# Side-chain swaps in a nanobody against an archaeal Lrp/AsnC regulator

A tyrosine on one of the target's helices marked this site, with a tryptophan, two phenylalanines and an isoleucine of the starting nanobody gathered around it. The target was an archaeal transcriptional regulator of the Lrp/AsnC family, possibly a single domain of it. All structures and binding outcomes here were computed, not measured.

Target sequence: MYEAYLQRREAGSTAIGFVLIGTHPTKEKEVYHALLAIKEVVELYPLFGEYDLIAKVEASDYDTIGEIVVSKIRAIEGVRATKTLARMAF

Starting nanobody, the first working design: EVQLVESGGGLVQPGGSLRLSCAASGFSISNYWMSWVRQAPGKGLEWIGRILFFDITDYNPSLKSLVTISRDNSKNTLYLQMNSLRAEDTATYYCARARTMSVKGNPLDADYWGQGTTVTVSS

Residues are numbered sequentially along each chain, not by an antibody scheme.

## Leu52Thr

Were the binder to take on Leu52Thr, the predicted result would be a loss of binding. In CDR2, Leu52 had rested against target Met1, whereas threonine only grazed target Tyr32 and Leu36. The shorter, more polar side chain probably filled this space less well.

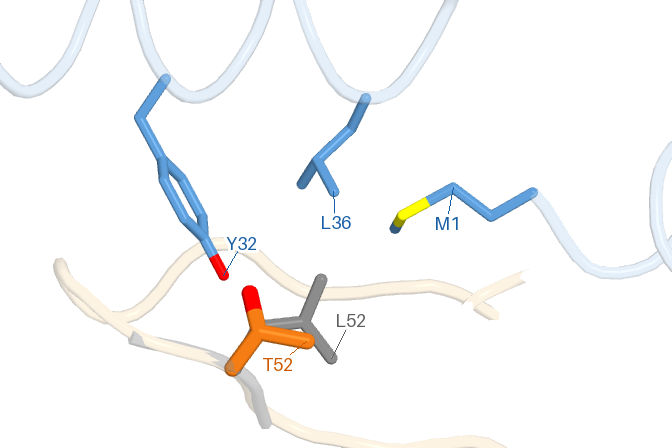
Leu52Thr, with the old side chain gray, the new one orange and target Met1, Tyr32 and Leu36 blue. These views use one predicted model apiece and draw its polar contacts as dashes; a bond that most other predictions lack is treated as absent in the text.

## Phe53Trp

Modeling suggested that, upon Phe53Trp, the binder lost much of its affinity. Phe53 of CDR2 had lain against target Tyr32, Tyr45 and Pro46, and the variant could not be placed reliably. The larger indole may not have fitted among those rings.

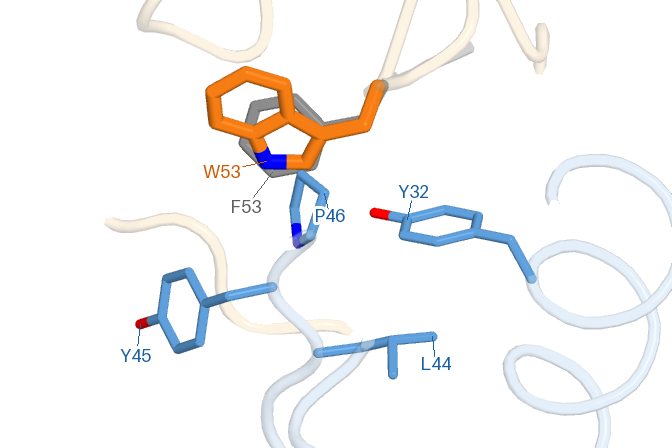
Phe53Trp beside target Tyr32, Leu44, Tyr45 and Pro46.

## Asp58Gln

With Asp58Gln installed, the nanobody was predicted to be a roughly equivalent binder, and the swap was not kept. Asp58 of CDR2 had touched target Met1 and hydrogen-bonded to the backbone of target Tyr2. Glutamine made no lasting contact, suggesting that these interactions added little overall.

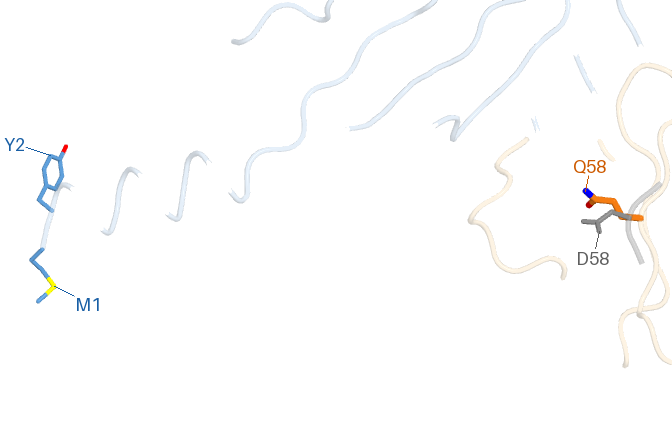
Asp58Gln beside target Met1 and Tyr2.

## Phe54Leu

The computed result of Phe54Leu was a large loss of binding. This CDR2 ring had contacted target Glu28, Lys29, Tyr32 and Pro46, and leucine left the binding mode uncertain. Hydrophobicity alone apparently could not replace a broad, flat ring.

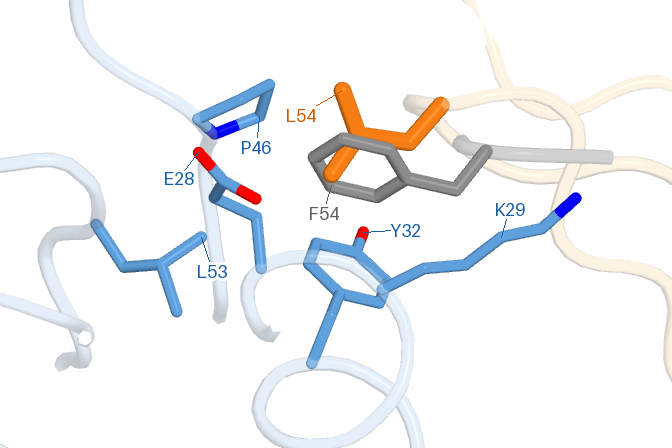
Phe54Leu among target Glu28, Lys29, Tyr32, Pro46 and Leu53.

## Leu52Asn

Modeling suggested that, upon Leu52Asn, affinity fell sharply. Leucine had met target Met1, but asparagine gave no dependable complex. Since the two are similar in size, the likely problem was a polar amide in nonpolar surroundings.

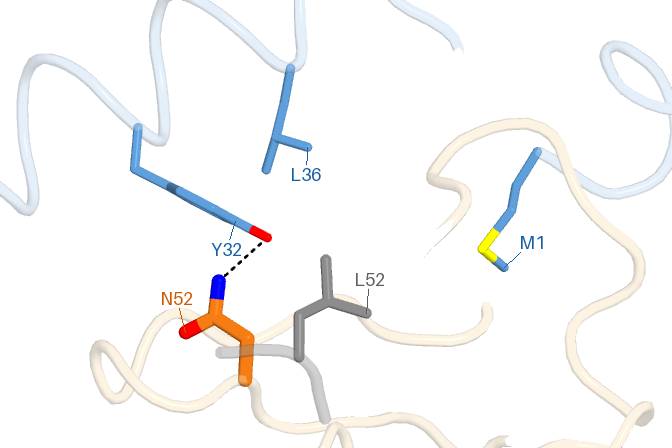
Leu52Asn near target Met1, Tyr32 and Leu36.

## Phe54Ser

With Phe54Ser installed, the nanobody was expected to be a far inferior binder. No trustworthy placement emerged. Small, polar serine presumably could not cover the surface around target Tyr32 and Pro46 that the ring had occupied.

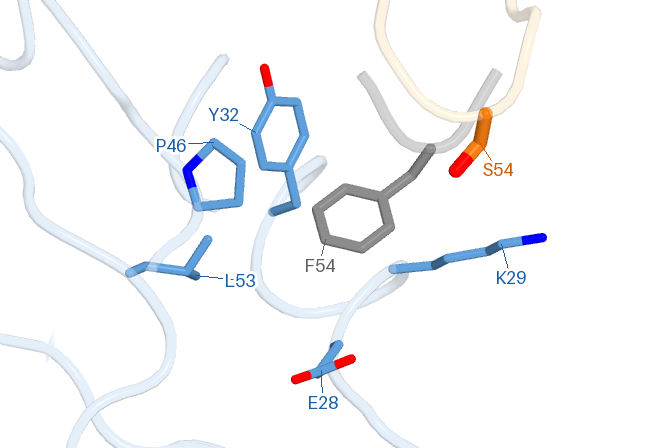
Phe54Ser among target Glu28, Lys29, Tyr32, Pro46 and Leu53.

## Phe54Arg + Lys104Asp

Were the binder to take on Phe54Arg + Lys104Asp, a large loss of binding would be expected. The pair removed the ring beside target Tyr32 and reversed the charge of a CDR3 residue that had leaned on target Val42. The variant had no reliable orientation. Losing the ring might have sufficed, as in earlier variants, but neither swap was tested alone.

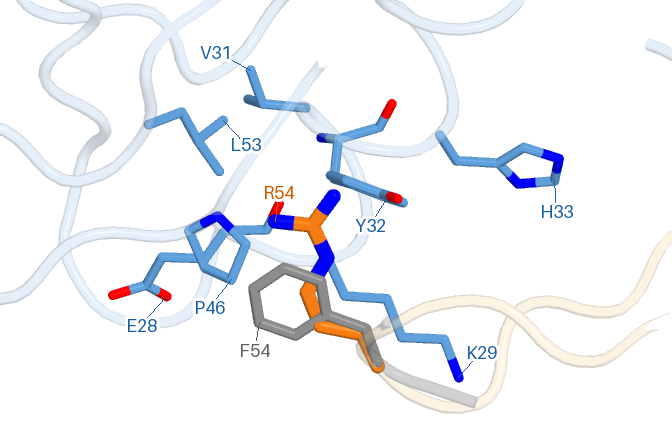
Phe54Arg, with the variant laid onto the earlier design's pose, near target Glu28, Lys29, Tyr32 and Pro46.

## Phe54Tyr

Modeling suggested that, upon Phe54Tyr, the binder retained about the same affinity. Tyrosine met the same target residues, Glu28, Lys29, Tyr32 and Pro46, supporting the inference that the aromatic ring was what mattered. The working design kept phenylalanine.

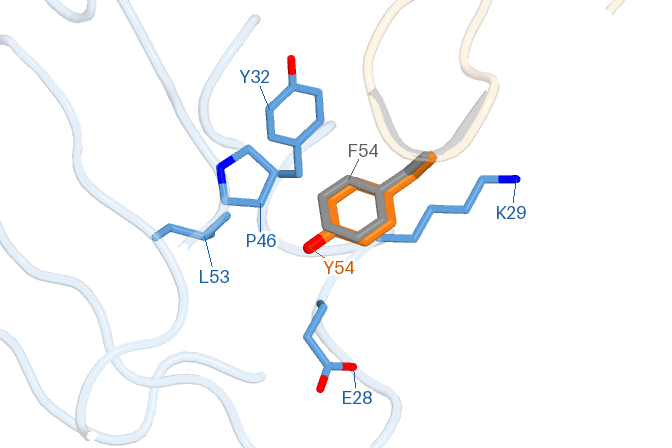
Phe54Tyr among target Glu28, Lys29, Tyr32, Pro46 and Leu53.

## Val103Pro

With Val103Pro installed, the nanobody was predicted to be a superior binder and became the working design. Valine in CDR3 had touched target Met1, whereas proline settled against target Leu36 and Val42. Binder Lys104 also gained hydrogen bonds to the target backbone at Leu36 and Ile38. Proline's restricted backbone may have held the loop in a suitable shape.

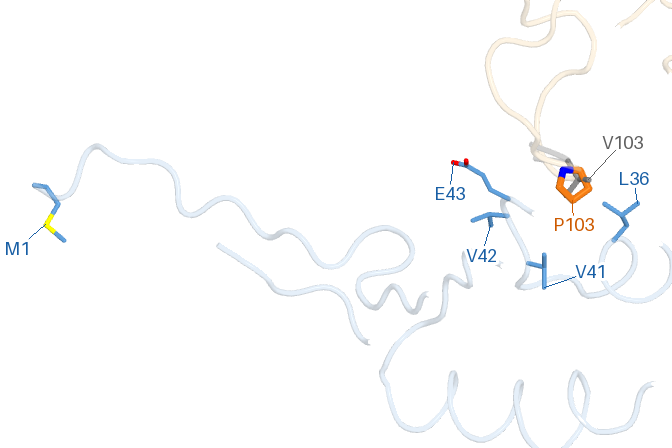
Val103Pro near target Met1, Leu36, Val41, Val42 and Glu43.

## Ser102Gly

Adding Ser102Gly gave a predicted improvement in binding, and it was carried forward. Serine in CDR3 had hydrogen-bonded to the backbone of target Val42, while glycine only brushed Val42 and Glu43. Binder Lys104 also lost its new hydrogen bonds and a contact with target Lys39. The contacts did not explain the gain, though glycine may have eased a strained turn.

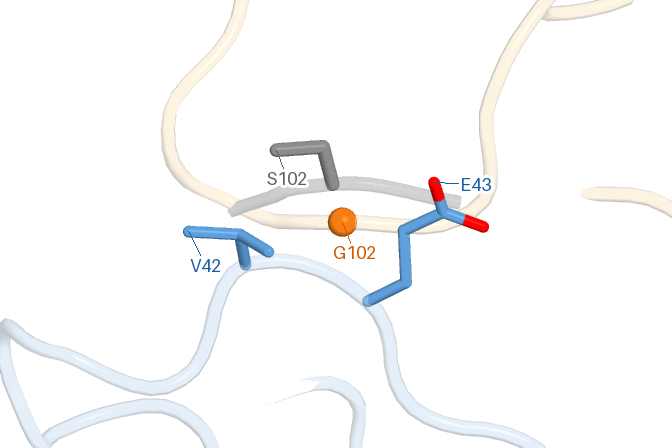
Ser102Gly beside target Val42 and Glu43.

## Met101Val

Modeling suggested that, upon Met101Val, the binder lost a great deal of affinity. Met101 of CDR3 had formed a backbone-to-backbone hydrogen bond with target Leu44 and lain against Tyr45 on the same strand. Valine lost both interactions and met target Glu43 instead, perhaps because a short, branched side chain suited this strand poorly.

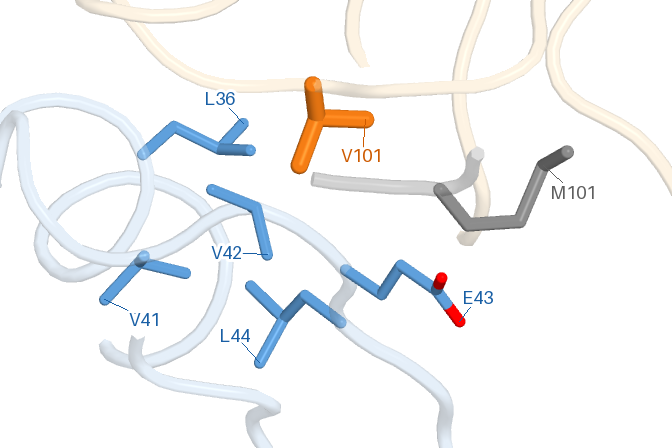
Met101Val, with the old binder laid onto the new pose, near target Val42, Glu43 and Leu44.

## Lys104Arg + Gly105Ala

With Lys104Arg + Gly105Ala installed, the nanobody was computed to be a superior binder, and both swaps entered the working design. Arginine kept lysine's contact with target Val42 and added a hydrogen bond to the backbone of target Lys39. Alanine skimmed target Tyr5, where glycine had made no stable contact. Binder Leu52, Asp58 and Pro61 also regained interactions with the target's Met1 and Tyr2. The gain could not be assigned to either swap alone.

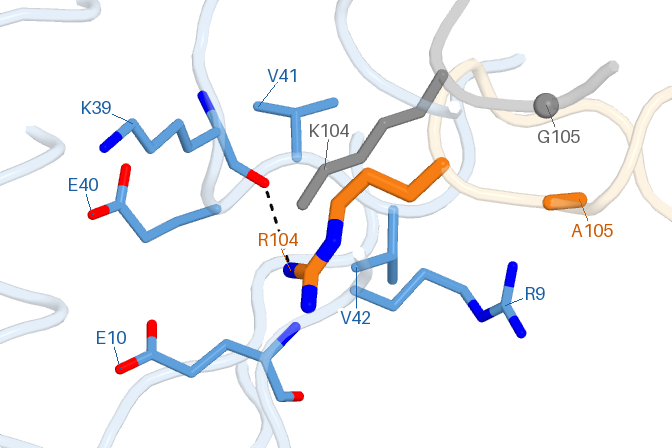
Lys104Arg + Gly105Ala near target Arg9, Lys39, Glu40 and Val42.

## Ile56Asp

Were the binder to take on Ile56Asp, the predicted result would be a severe loss of binding. Ile56 of CDR2 had spanned Lys29, Tyr32 and His33 on the target helix. Aspartate touched only His33, and binder Leu52 lost target Met1. New hydrogen bonds, from aspartate to His33 and from the binder's Phe53 backbone to Tyr32, apparently could not repay the lost nonpolar contact.

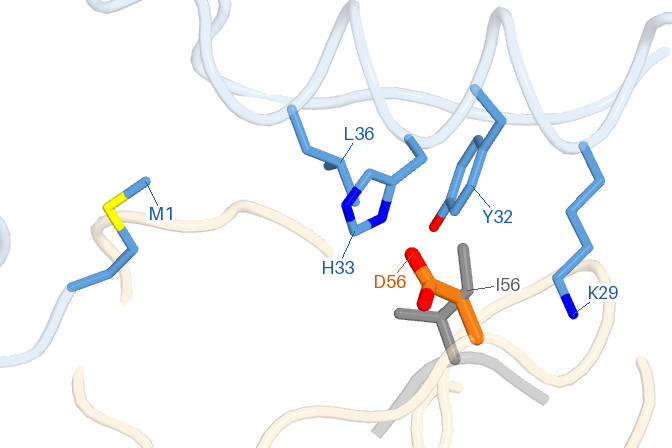
Ile56Asp near target Lys29, Tyr32 and His33.

## Met101Asn

Modeling suggested that, upon Met101Asn, the binder lost affinity. Asparagine preserved the backbone bond to target Leu44 and the contact with Tyr45, although framework Pro61 parted from target Tyr2. The local contacts left the loss unexplained, but an amide may have matched the tyrosine ring less well than methionine.

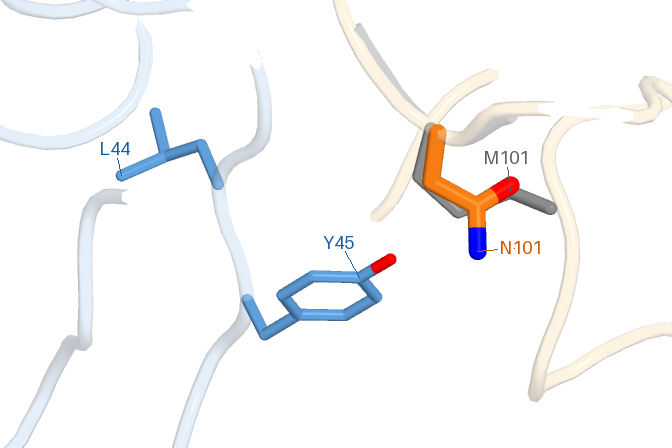
Met101Asn beside target Leu44 and Tyr45.

## Leu52Phe

With Leu52Phe installed, the nanobody was predicted to be a much poorer binder. Leucine had by now bridged target Met1 and Tyr32, whereas phenylalanine met target Leu36. Binder Trp47 and Asp58 lost their contacts with the target's N-terminus, suggesting that the extra bulk displaced that segment.

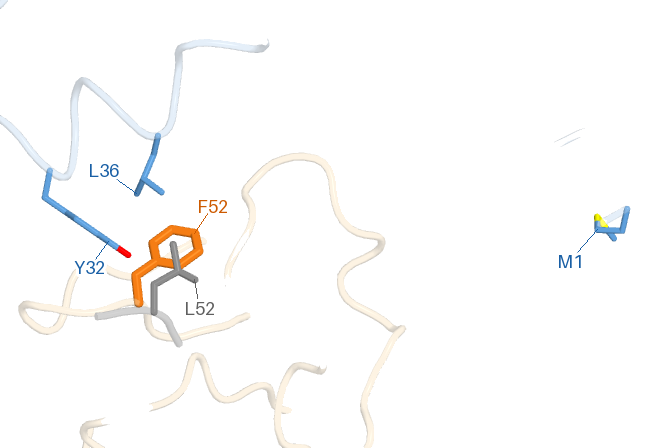
Leu52Phe near target Met1, Tyr32 and Leu36.

## Trp33Leu

The computed result of Trp33Leu was a loss of binding. Trp33 of CDR1 had hydrogen-bonded to target Tyr32 and rested on target Leu36. Leucine, whose side chain cannot hydrogen-bond, scarcely reached Tyr32, and binder Trp47, Leu52 and Asp58 lost contacts with the target's N-terminus. Both the indole's donor group and its size may have mattered.

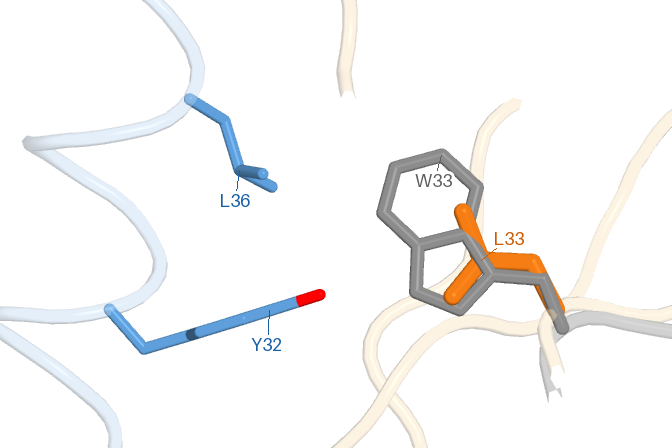
Trp33Leu beside target Tyr32 and Leu36.

## Asn106Ser

Modeling suggested that, upon Asn106Ser, the binder roughly retained its affinity, and the swap was not adopted. Asn106 of CDR3 had touched and hydrogen-bonded to target Tyr5, while serine made no persistent contact. That bond therefore appeared dispensable, perhaps because water could replace it.

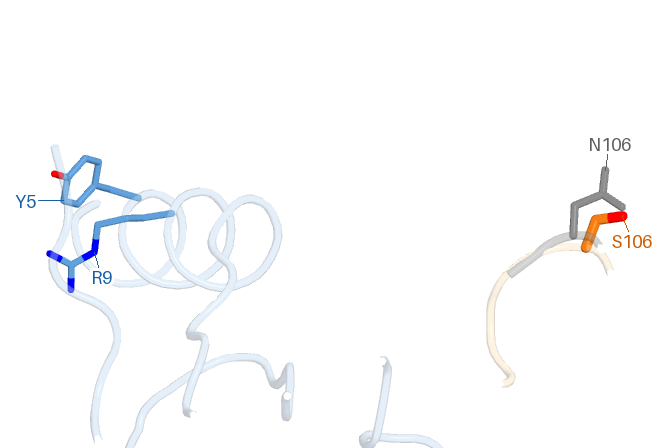
Asn106Ser near target Tyr5 and Arg9.

## Gly102Asn

With Gly102Asn installed, the nanobody was expected to be a far inferior binder. Asparagine pressed against target Val42, which glycine had only brushed, and binder Arg104 gained a hydrogen bond to the backbone of target Leu36. However, binder Asp58 and Pro61 lost interactions with target Tyr2, as did binder Thr100 with target Glu43. Since serine had also trailed glycine, a side chain here may have hindered the loop's fit.

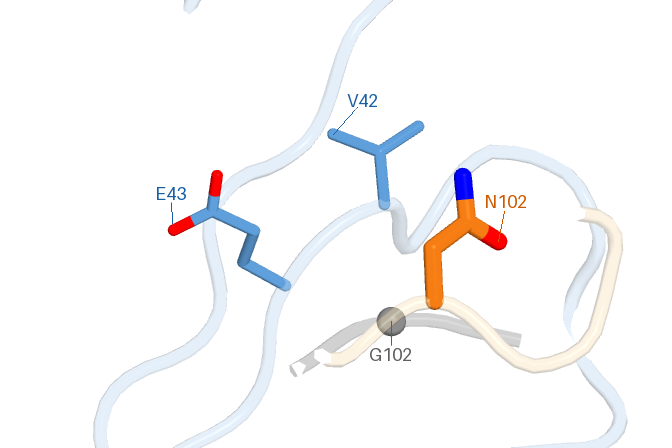
Gly102Asn beside target Val42 and Glu43.

## Met101Ile

Were the binder to take on Met101Ile, the predicted result would be a large loss of binding. Isoleucine kept the interactions with target Leu44 and Tyr45, so local contacts did not account for the drop. Elsewhere, binder Leu52 and Phe54 lost target Tyr32 and Leu53, respectively. Valine and isoleucine both branch next to the backbone, which may explain why they cost more than asparagine.

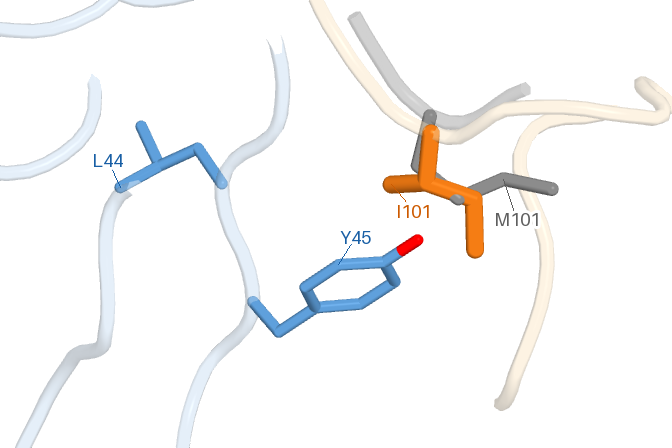
Met101Ile beside target Leu44 and Tyr45.

## Val103Pro + Ser102Gly + Lys104Arg + Gly105Ala

The best design carried these four CDR3 swaps and was predicted to bind far better than the start, with a confidently modeled interface.

Final sequence: EVQLVESGGGLVQPGGSLRLSCAASGFSISNYWMSWVRQAPGKGLEWIGRILFFDITDYNPSLKSLVTISRDNSKNTLYLQMNSLRAEDTATYYCARARTMGPRANPLDADYWGQGTTVTVSS

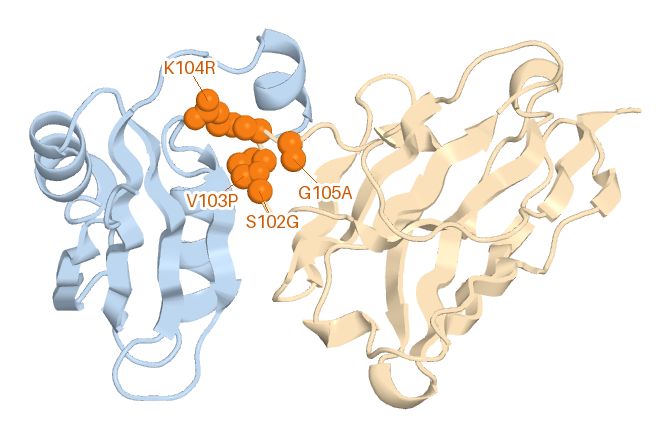
The final complex, with the target pale blue, the binder pale orange and side chains that differ from the start as orange spheres.

## What the predictions favored

Around target Tyr32, the predictions favored a closely fitted nonpolar cluster on the binder: tryptophan at 33, leucine at 52, phenylalanine at 53, phenylalanine or tyrosine at 54, and isoleucine at 56. Along the target strand from Val42 to Tyr45, they favored unbranched methionine at binder position 101, glycine at 102 and proline at 103, followed by arginine and alanine as a pair. Binder positions 58 and 106 each tolerated the loss of a hydrogen bond.

The changes to avoid in the binder were polar residues at 52, extra bulk at 52 or 53, loss of the ring at 33 or 54, a negative charge at 56, β-branched or short polar residues at 101, and a side chain at 102.